# Fitting a nanobody to an acidic, tyrosine-rich site

This site on a lipocalin family protein from Flavobacteriaceae poses a mixed chemical problem. Its aspartates and glutamates are costly to pull out of water without polar partners, yet they lie among aromatic rings that offer surfaces for packing.

Target: MRKTFTYFFALFFLFISCSTDSETPEENPEDTVSLIGTWYFILYLDDEGEEPATECDGKDYLTFKEDGSFDYGYHYIVGQECENTGGNQTGAWSYITDKVIELDYGNNDTYEVPFSIEDNVLTLTLDEGEGEYQEKYEKEE

Starting nanobody: QVQLQESGGGLVQPGGSLRLSCAASGTDLFIHRMGWYRQAPGKERELVASIRSRNRPKYAESVEGRFTISRDNVKNTLYLQMNSLKPEDTAMYYCRDFVRESWGQGTQVTVSS

Predicted structure:
């Protein structure tokens, strides 16, 4: 009885591994949303509270690329129309750590930016010279 | 070197309008929080309006509904549209880049009959 149980536990582990690997879809890894891709602005947060994106500035985007470049664009109401008045811009990015990226917009505008991704939402912590604030983005399909 | 140059000030009657401009060089305005400050004689400099990189304007209570901050990213220029001007709006108006901690030299606005 004592030796049989130990031997059965060892056999059960082996059988379970073989059976599970052959029949279950490979364990669906927890979906880890990559930074790479296009993200649309959804929310601004500072010490005065939250401001949801408007229909117009909800078209603002960040596109992170594997080559270390990123594209970005801003949209404004011009007359009665929502326009990308600055055109599309391109900067450079890299990881500093697994929780901090560098964003380089050129012209000495380089930022070390804490970030997180949760539930398909990218959060950036930024400082435009009067304290920290956050921008939240939702990933494009 | 960052340079901010204001223009568009002048003398105007009460109820009139002015549009201030702040032309920038050596910096990109559209990714910075920018603002307009004013300083009346004998008073401290006060924030009048600011605009964040996502075109998020905020206003001092005394000017809300009368003043509009905006920018043109192509021209790299910040604006302050001032309507329904009052004598208490008389001040030197300054442009600020919050990220660079830079100031313009100022433009005088005088509201009197």
């Amino acid at each position: 009885m004592r030796k049989t149980f130990t031997y059965f536990f060892a056999l059960f582990f082996l059988f379970i591994s073989c059976s599970t690997d052959s029949e279950t879809p490979e364990e669906n890894p927890e979906d880890t949303v990559s930074l790479i891709g296009t993200w649309y602005f959804i929310l601004y947060l500072d010490d005065e509270g939250e401001e949801p994106a408007t229909e117009c500035d909800g078209k603002d985007y960040l596109t992170f690329k594997e080559d270390g470049s990123f594209d970005y664009g801003y949209h404004y109401i011009v007359g009665q129309e929502c326009e990308n008045t600055g055109g599309n811009q391109t900067g450079a990015w890299s990881y500093i750590t697994d929780k901090v990226i560098e964003l380089d917009y050129g012209n000495n505008d380089t930022y070390e930016v804490p970030f997180s991704i949760e539930d398909n939402v990218l959060t950036l912590t930024l400082d435009e010279g009067e304290g920290e604030y956050q921008e939240k983005y939702e990933k494009e399909e | 070197q960052v340079q901010l140059q204001e223009s568009g000030g002048g003398l105007v009657q009460p109820g009139g309008s002015l549009r201030l401009s702040c032309a920038a060089s050596g910096t990109d305005l559209f990714i910075h929080r920018m603002g307009w400050y004013r300083q009346a004689p004998g008073k401290e400099r006060e924030l009048v309006a600011s605009i964040r990189s996502r075109n998020r304007p905020k206003y001092a209570e005394s000017v809300e509904g009368r003043f509009t901050i905006s920018r043109d990213n192509v021209k790299n220029t910040l604006y302050l549209q001032m309507n329904s001007l009052k004598p208490e709006d008389t001040a030197m108006y300054y442009c600020r880049d919050f990220v660079r901690e830079s100031w313009g030299q100022g433009t005088q606005v005088t509201v009197s009959s």

All structures and effects on binding here are a prediction model's judgments, not measurements. Numbering is sequential along each chain, not an antibody scheme. Swaps are always in the nanobody, and the residues they contact are the target's.

## Round 1: D28W+H32F+K58Y

In CDR1, Asp28 grazes the target's Asn107 and Asp109, and His32 hydrogen-bonds to Asp109. In CDR2, Lys58 forms a salt bridge with Glu48. The variant is predicted to bind more weakly than the start and has no reliable pose. Trading two partners of acidic residues for aromatics may be the cost.

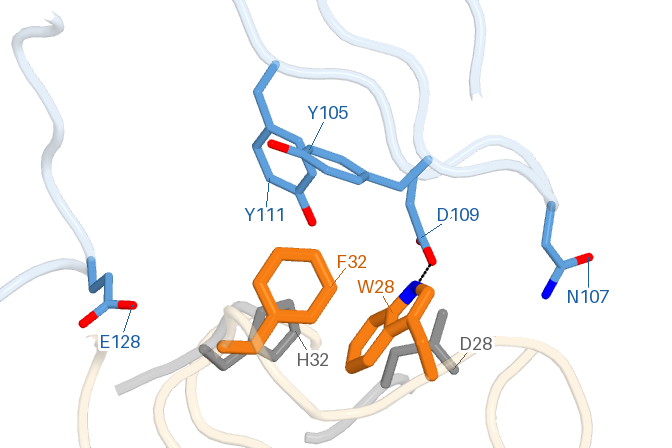
H32F and D28W, old side chains gray and new ones orange, with target Asn107 and Asp109 in blue. Each close-up shows one of several predicted models, with close polar atoms joined by dashes; only those that persist from model to model count as bonds in the text.

## Round 2: F30I+I31V

Back in the starting CDR1, Phe30 rests against the target's Tyr72, Tyr74 and Gln89, and Ile31 against Tyr105 and Asp109. This pair is predicted to bind more tightly and becomes the best design so far.

Ile30 keeps only Tyr74, while Val31 retains both neighbors and adds a backbone hydrogen bond to Tyr111. Smaller side chains may let the loop settle better, though neither swap can be credited alone.

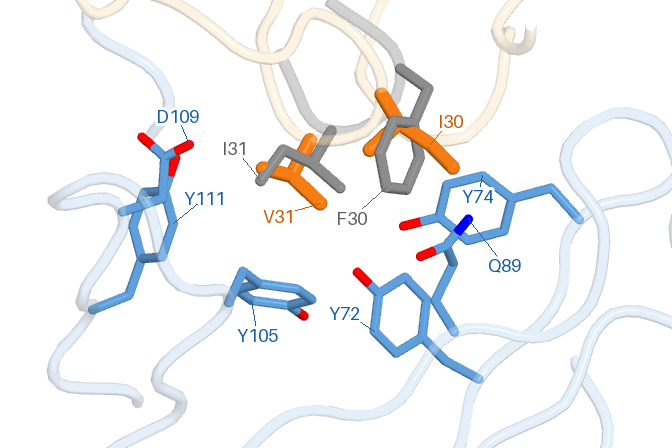
F30I and I31V among target Tyr72, Tyr74, Tyr105 and Tyr111.

## Round 3: I30L+R56L+R100F

Ile30 touches the target's Tyr74. CDR2's Arg56 lies against Phe41 and Tyr44 and pairs with Glu51 and Asp57. CDR3's Arg100 pairs with Asp109 and hydrogen-bonds to the backbone of Asn107 and Asn108. Predicted binding is far weaker, with no dependable pose, plausibly because hydrophobic side chains cannot replace those salt bridges.

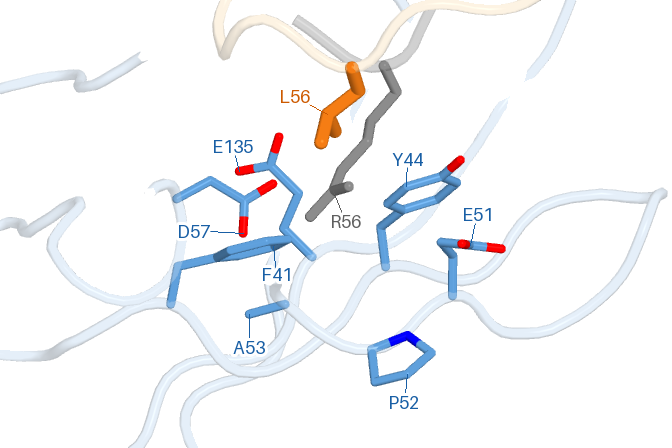
R56L beside target Phe41, Glu51 and Asp57.

## Round 4: H32N+R100T

His32 and Arg100 both hold the target's Asp109. With asparagine and threonine there, the nanobody is predicted to bind much more weakly and cannot be placed confidently. Both replacements are polar, but they may lack the reach or charge this patch needs.

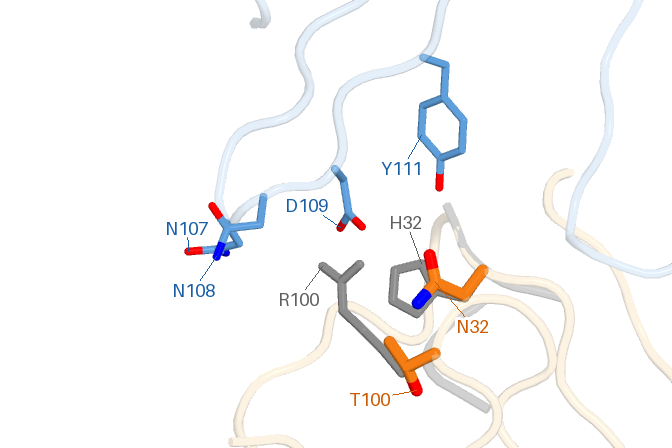
H32N and R100T laid onto the earlier design's pose, near target Asn108 and Asp109.

## Round 5: V31Y+S53E+R54Y

Val31 sits against the target's Tyr105 and Asp109. In CDR2, Ser53 hydrogen-bonds to Glu128, while Arg54 bridges Asp60 and Glu135 and bonds to Tyr137. Computed binding drops sharply, leaving the pose uncertain. Adding an acid and removing a positive charge among carboxylates probably hurts.

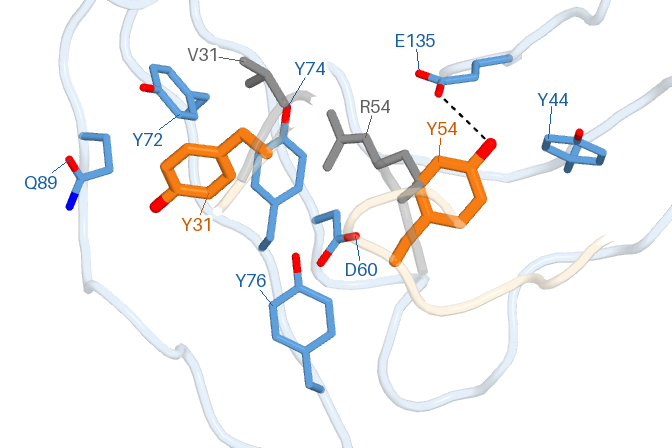
R54Y and V31Y with target Asp60, Tyr72, Tyr74 and Glu135.

## Round 6: R52F+K58N+F98K

CDR2's Arg52 hydrogen-bonds to the target's Tyr44 and touches Tyr133, Lys58 pairs with Asp46 and Glu48, and CDR3's Phe98 leans on Glu130. This combination is predicted to bind far more weakly. No trustworthy pose emerges, but losing two positive charges from CDR2 is a reasonable suspect.

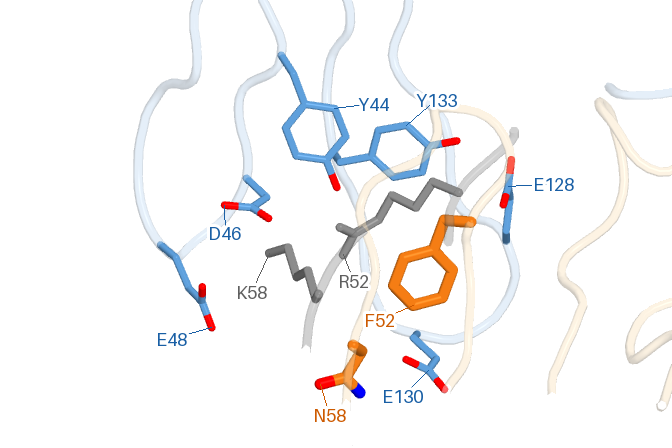
R52F and K58N near target Tyr44, Asp46 and Glu48.

## Round 7: V99S

Val99 in CDR3 rests on the target's Glu128. Serine weakens predicted binding. It only brushes Tyr111, and although the nanobody's Val31 gains contact with Tyr72, that apparently does not repay the lost packing.

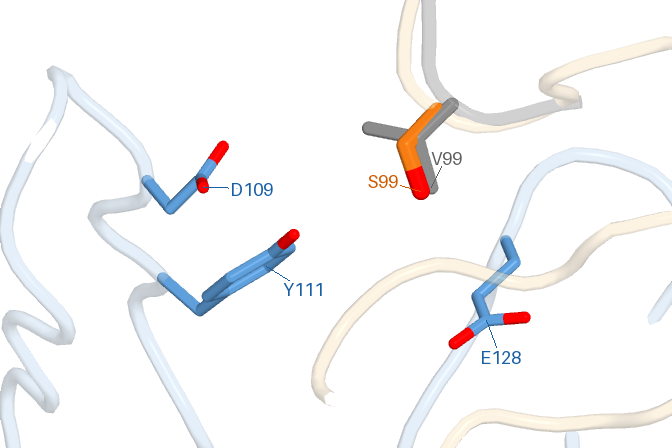
V99S with target Tyr111 and Glu128.

## Round 8: F98L+R100K

Phe98 contacts the target's Glu130, and Arg100 grips the loop from Asn107 to Asp109. The variant is expected to bind much more weakly, and its pose is unresolved. Lysine keeps the charge, so arginine's spread of hydrogen-bond donors, the phenyl ring, or both may matter.

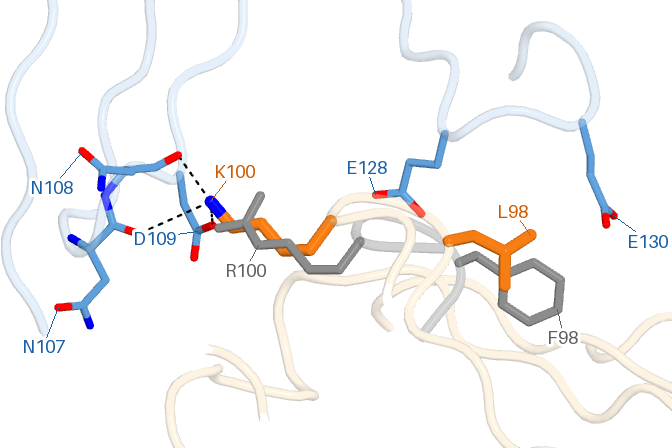
F98L and R100K near target Asn107, Asp109 and Glu130.

## Round 9: I30F+H32R+R52W

Ile30 meets the target's Tyr74, His32 bonds to Asp109, and Arg52 lies against Tyr44 and Tyr133. The prediction is weaker binding, without a credible pose. All three side chains grow, so crowding is possible.

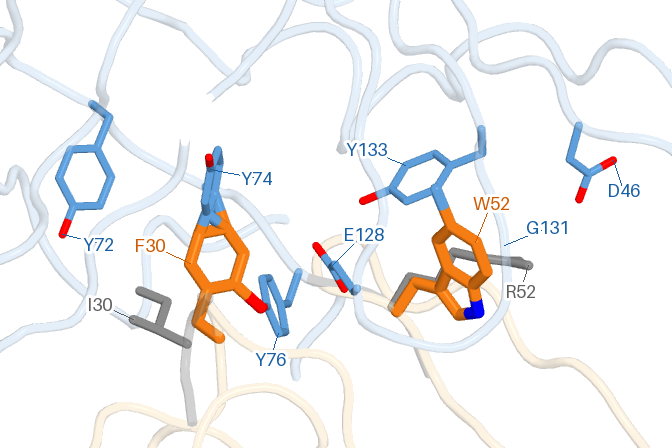
I30F and R52W with target Tyr74, Asp46 and Tyr133.

## Round 10: I30P+R33H+R54Y

Ile30 touches the target's Tyr74, CDR1's Arg33 pairs with Glu130, and Arg54 pairs with Asp60 and Glu135. Modelled binding is far weaker, and no firm pose results. Proline may distort CDR1, and tyrosine may fit poorly between two acids.

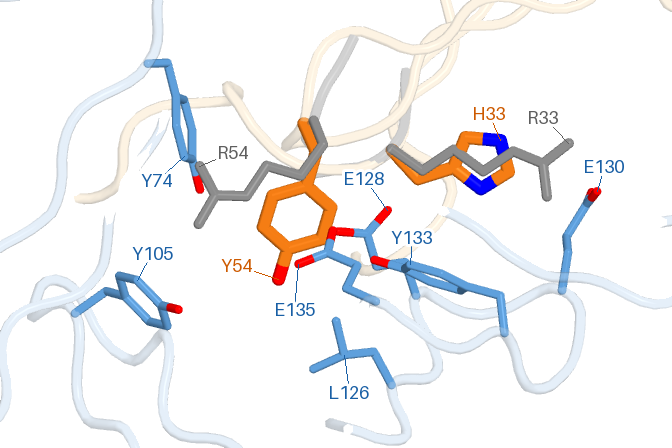
R33H and R54Y laid onto the earlier design's pose, near target Glu130 and Glu135.

## Round 11: I30M+H32N+S53H

Ile30 packs against the target's Tyr74, while His32 and Ser53 hydrogen-bond to Asp109 and Glu128, respectively. This trio is predicted to bind much more weakly. Those bonds may be disrupted, but there is no reliable structure to check.

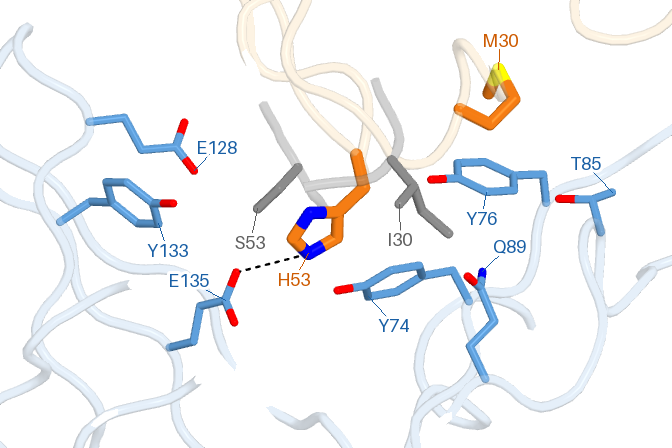
I30M and S53H beside target Tyr74 and Glu128.

## Round 12: R56K+F98M

Arg56 spans the target's Glu51 and Asp57, and Phe98 lies on Glu130. Predicted affinity falls. Lys56 keeps Glu51 but loses Asp57, Phe41 and Tyr44, while Met98 scarcely reaches the target. The broad, flat groups of the originals seem to cover this surface better.

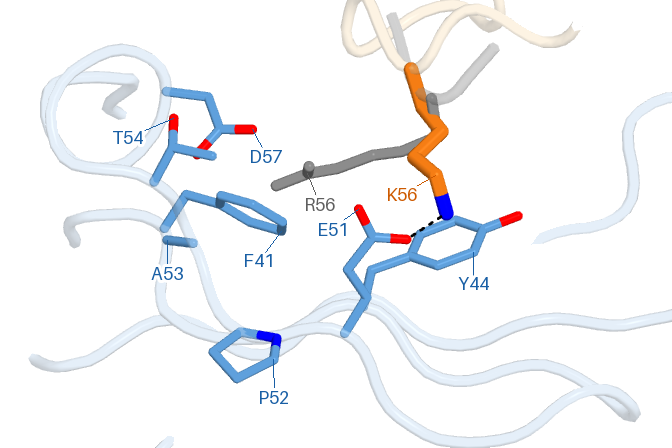
R56K with target Phe41, Tyr44, Glu51 and Asp57.

## Round 13: R100H

Arg100 ties the target's Asp109 to the backbone of Asn107 and Asn108. The histidine version is predicted to bind more weakly. His100 hydrogen-bonds to Asn108 and Asp109, but the salt bridge and the Asn107 bond disappear, and the nanobody's His32 lets go of Asp109. These losses probably outweigh the contacts gained elsewhere.

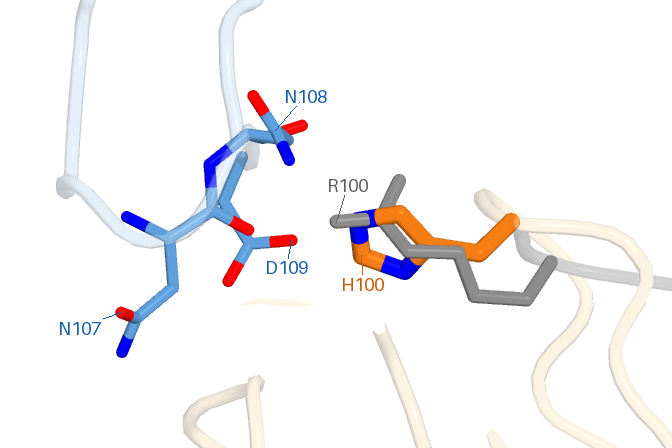
R100H beside target Asn107, Asn108 and Asp109.

## Round 14: R33T

The best design so far is still that of round 2, where Arg33 touches the target's Glu128 and pairs with Glu130. With threonine, the nanobody is predicted to bind more tightly, and the swap is kept.

Thr33 hydrogen-bonds to Glu128 through both backbone and side chain. Glu130 finds new partners in the nanobody's Ser50 and Arg52, although Lys58 loses its bridge to Glu48. A shorter side chain seems to make room for a better polar network.

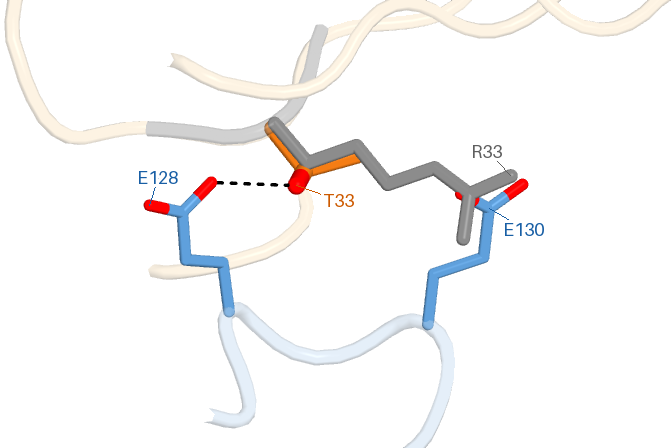
R33T with target Glu128 and Glu130.

## Round 15: T33K+R52I+S53K

Thr33 and Ser53 both hydrogen-bond to the target's Glu128, and Arg52 now bridges Asp46 and Glu130. Binding is predicted to be far weaker. Lys53 gains a salt bridge to Glu128, but both hydroxyl bonds vanish, Ile52 offers only packing, and the nanobody's Ser50 releases Glu130. Extra positive charge apparently cannot replace that network.

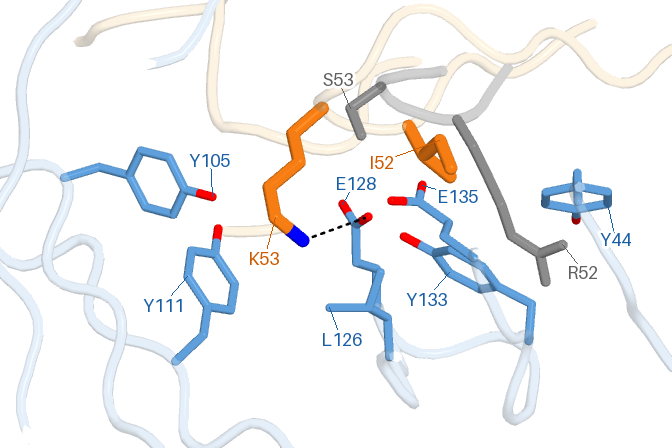
R52I and S53K among target Tyr44, Tyr105, Glu128 and Tyr133.

## Round 16: R52Y+S53P

Arg52 holds the target's Tyr44, Asp46 and Glu130, while Ser53 bonds to Tyr76 and Glu128. The pair is predicted to bind much more weakly. Tyr52 reaches Tyr133 and the Glu130 backbone but makes no salt bridges, Pro53 hardly makes contact, and the nanobody's Val31 loses its bond to Tyr111. The lost polar links are a likely cause.

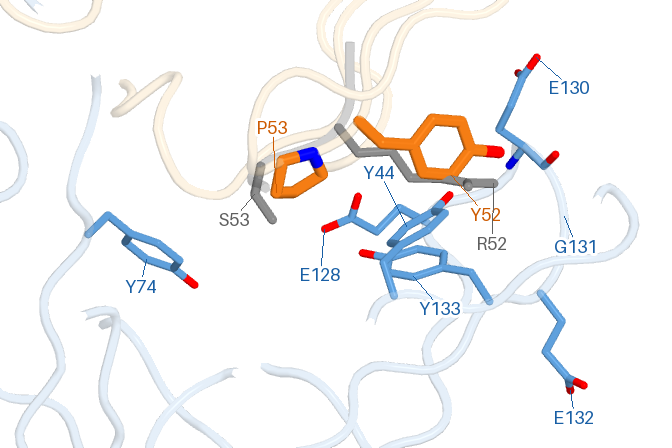
R52Y and S53P near target Glu128, Glu130 and Tyr133.

## Round 17: S53P+R54H+V99S

Ser53 bonds to the target's Tyr76 and Glu128, Arg54 bridges Asp60 and Glu135, and Val99 rests on Glu128. Predicted binding tightens, and all three swaps are carried forward.

His54 hydrogen-bonds to Asp60, Glu135 and Tyr137 while nestling against Phe41 and Tyr74. Ser99 bonds to Tyr111 and Glu128, and Pro53 only skims the surface. V99S lost ground alone, as did S53P alongside R52Y, so the benefit may come from His54 or from the combination in the Thr33 background. No variant separates these explanations.

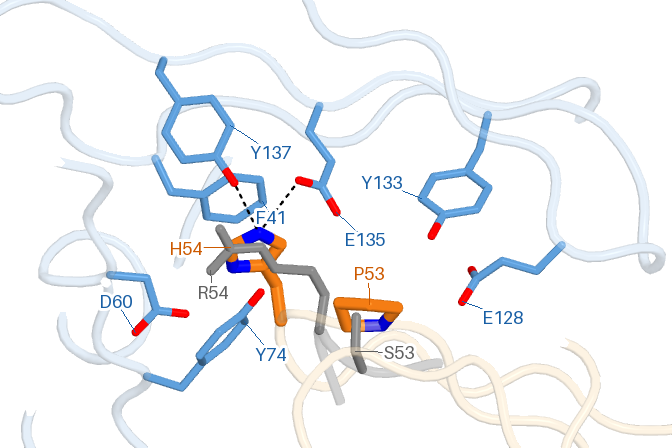
R54H and S53P with target Asp60, Tyr74, Glu135 and Tyr137.

## The resulting design: F30I+I31V+R33T+S53P+R54H+V99S

The round 17 design is the best overall. It has a confidently modelled interface and is predicted to bind far more tightly than the start.

Final sequence: QVQLQESGGGLVQPGGSLRLSCAASGTDLIVHTMGWYRQAPGKERELVASIRPHNRPKYAESVEGRFTISRDNVKNTLYLQMNSLKPEDTAMYYCRDFSRESWGQGTQVTVSS

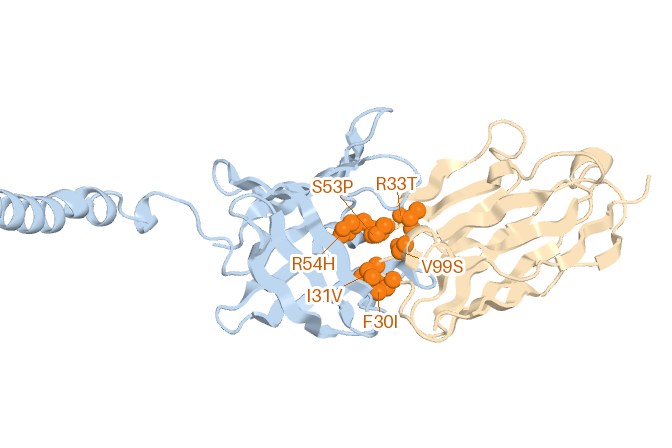
The final complex, target pale blue and nanobody pale orange, with changed side chains as orange spheres.

## What this target wants

The predictions favor well-placed hydrogen-bond donors over positive charge alone. In the nanobody's CDR1, that means modest hydrophobic residues at 30 and 31 against the target's tyrosines, His32 at Asp109, and Thr33 at Glu128.

In CDR2, they favor Arg52, Arg56 and Lys58 for salt bridges, and His54, accompanied by Pro53, between the target's Asp60 and Glu135. In CDR3, Phe98 supplies packing and Arg100 reaches the target's backbone, while serine at 99 is favored only in combination.

The predictions discourage replacing the arginines at 52, 56 and 100, or putting large aromatics in place of residues that engage the target's acids. Most of those warnings come from grouped swaps, and only Arg100's is backed by a single change.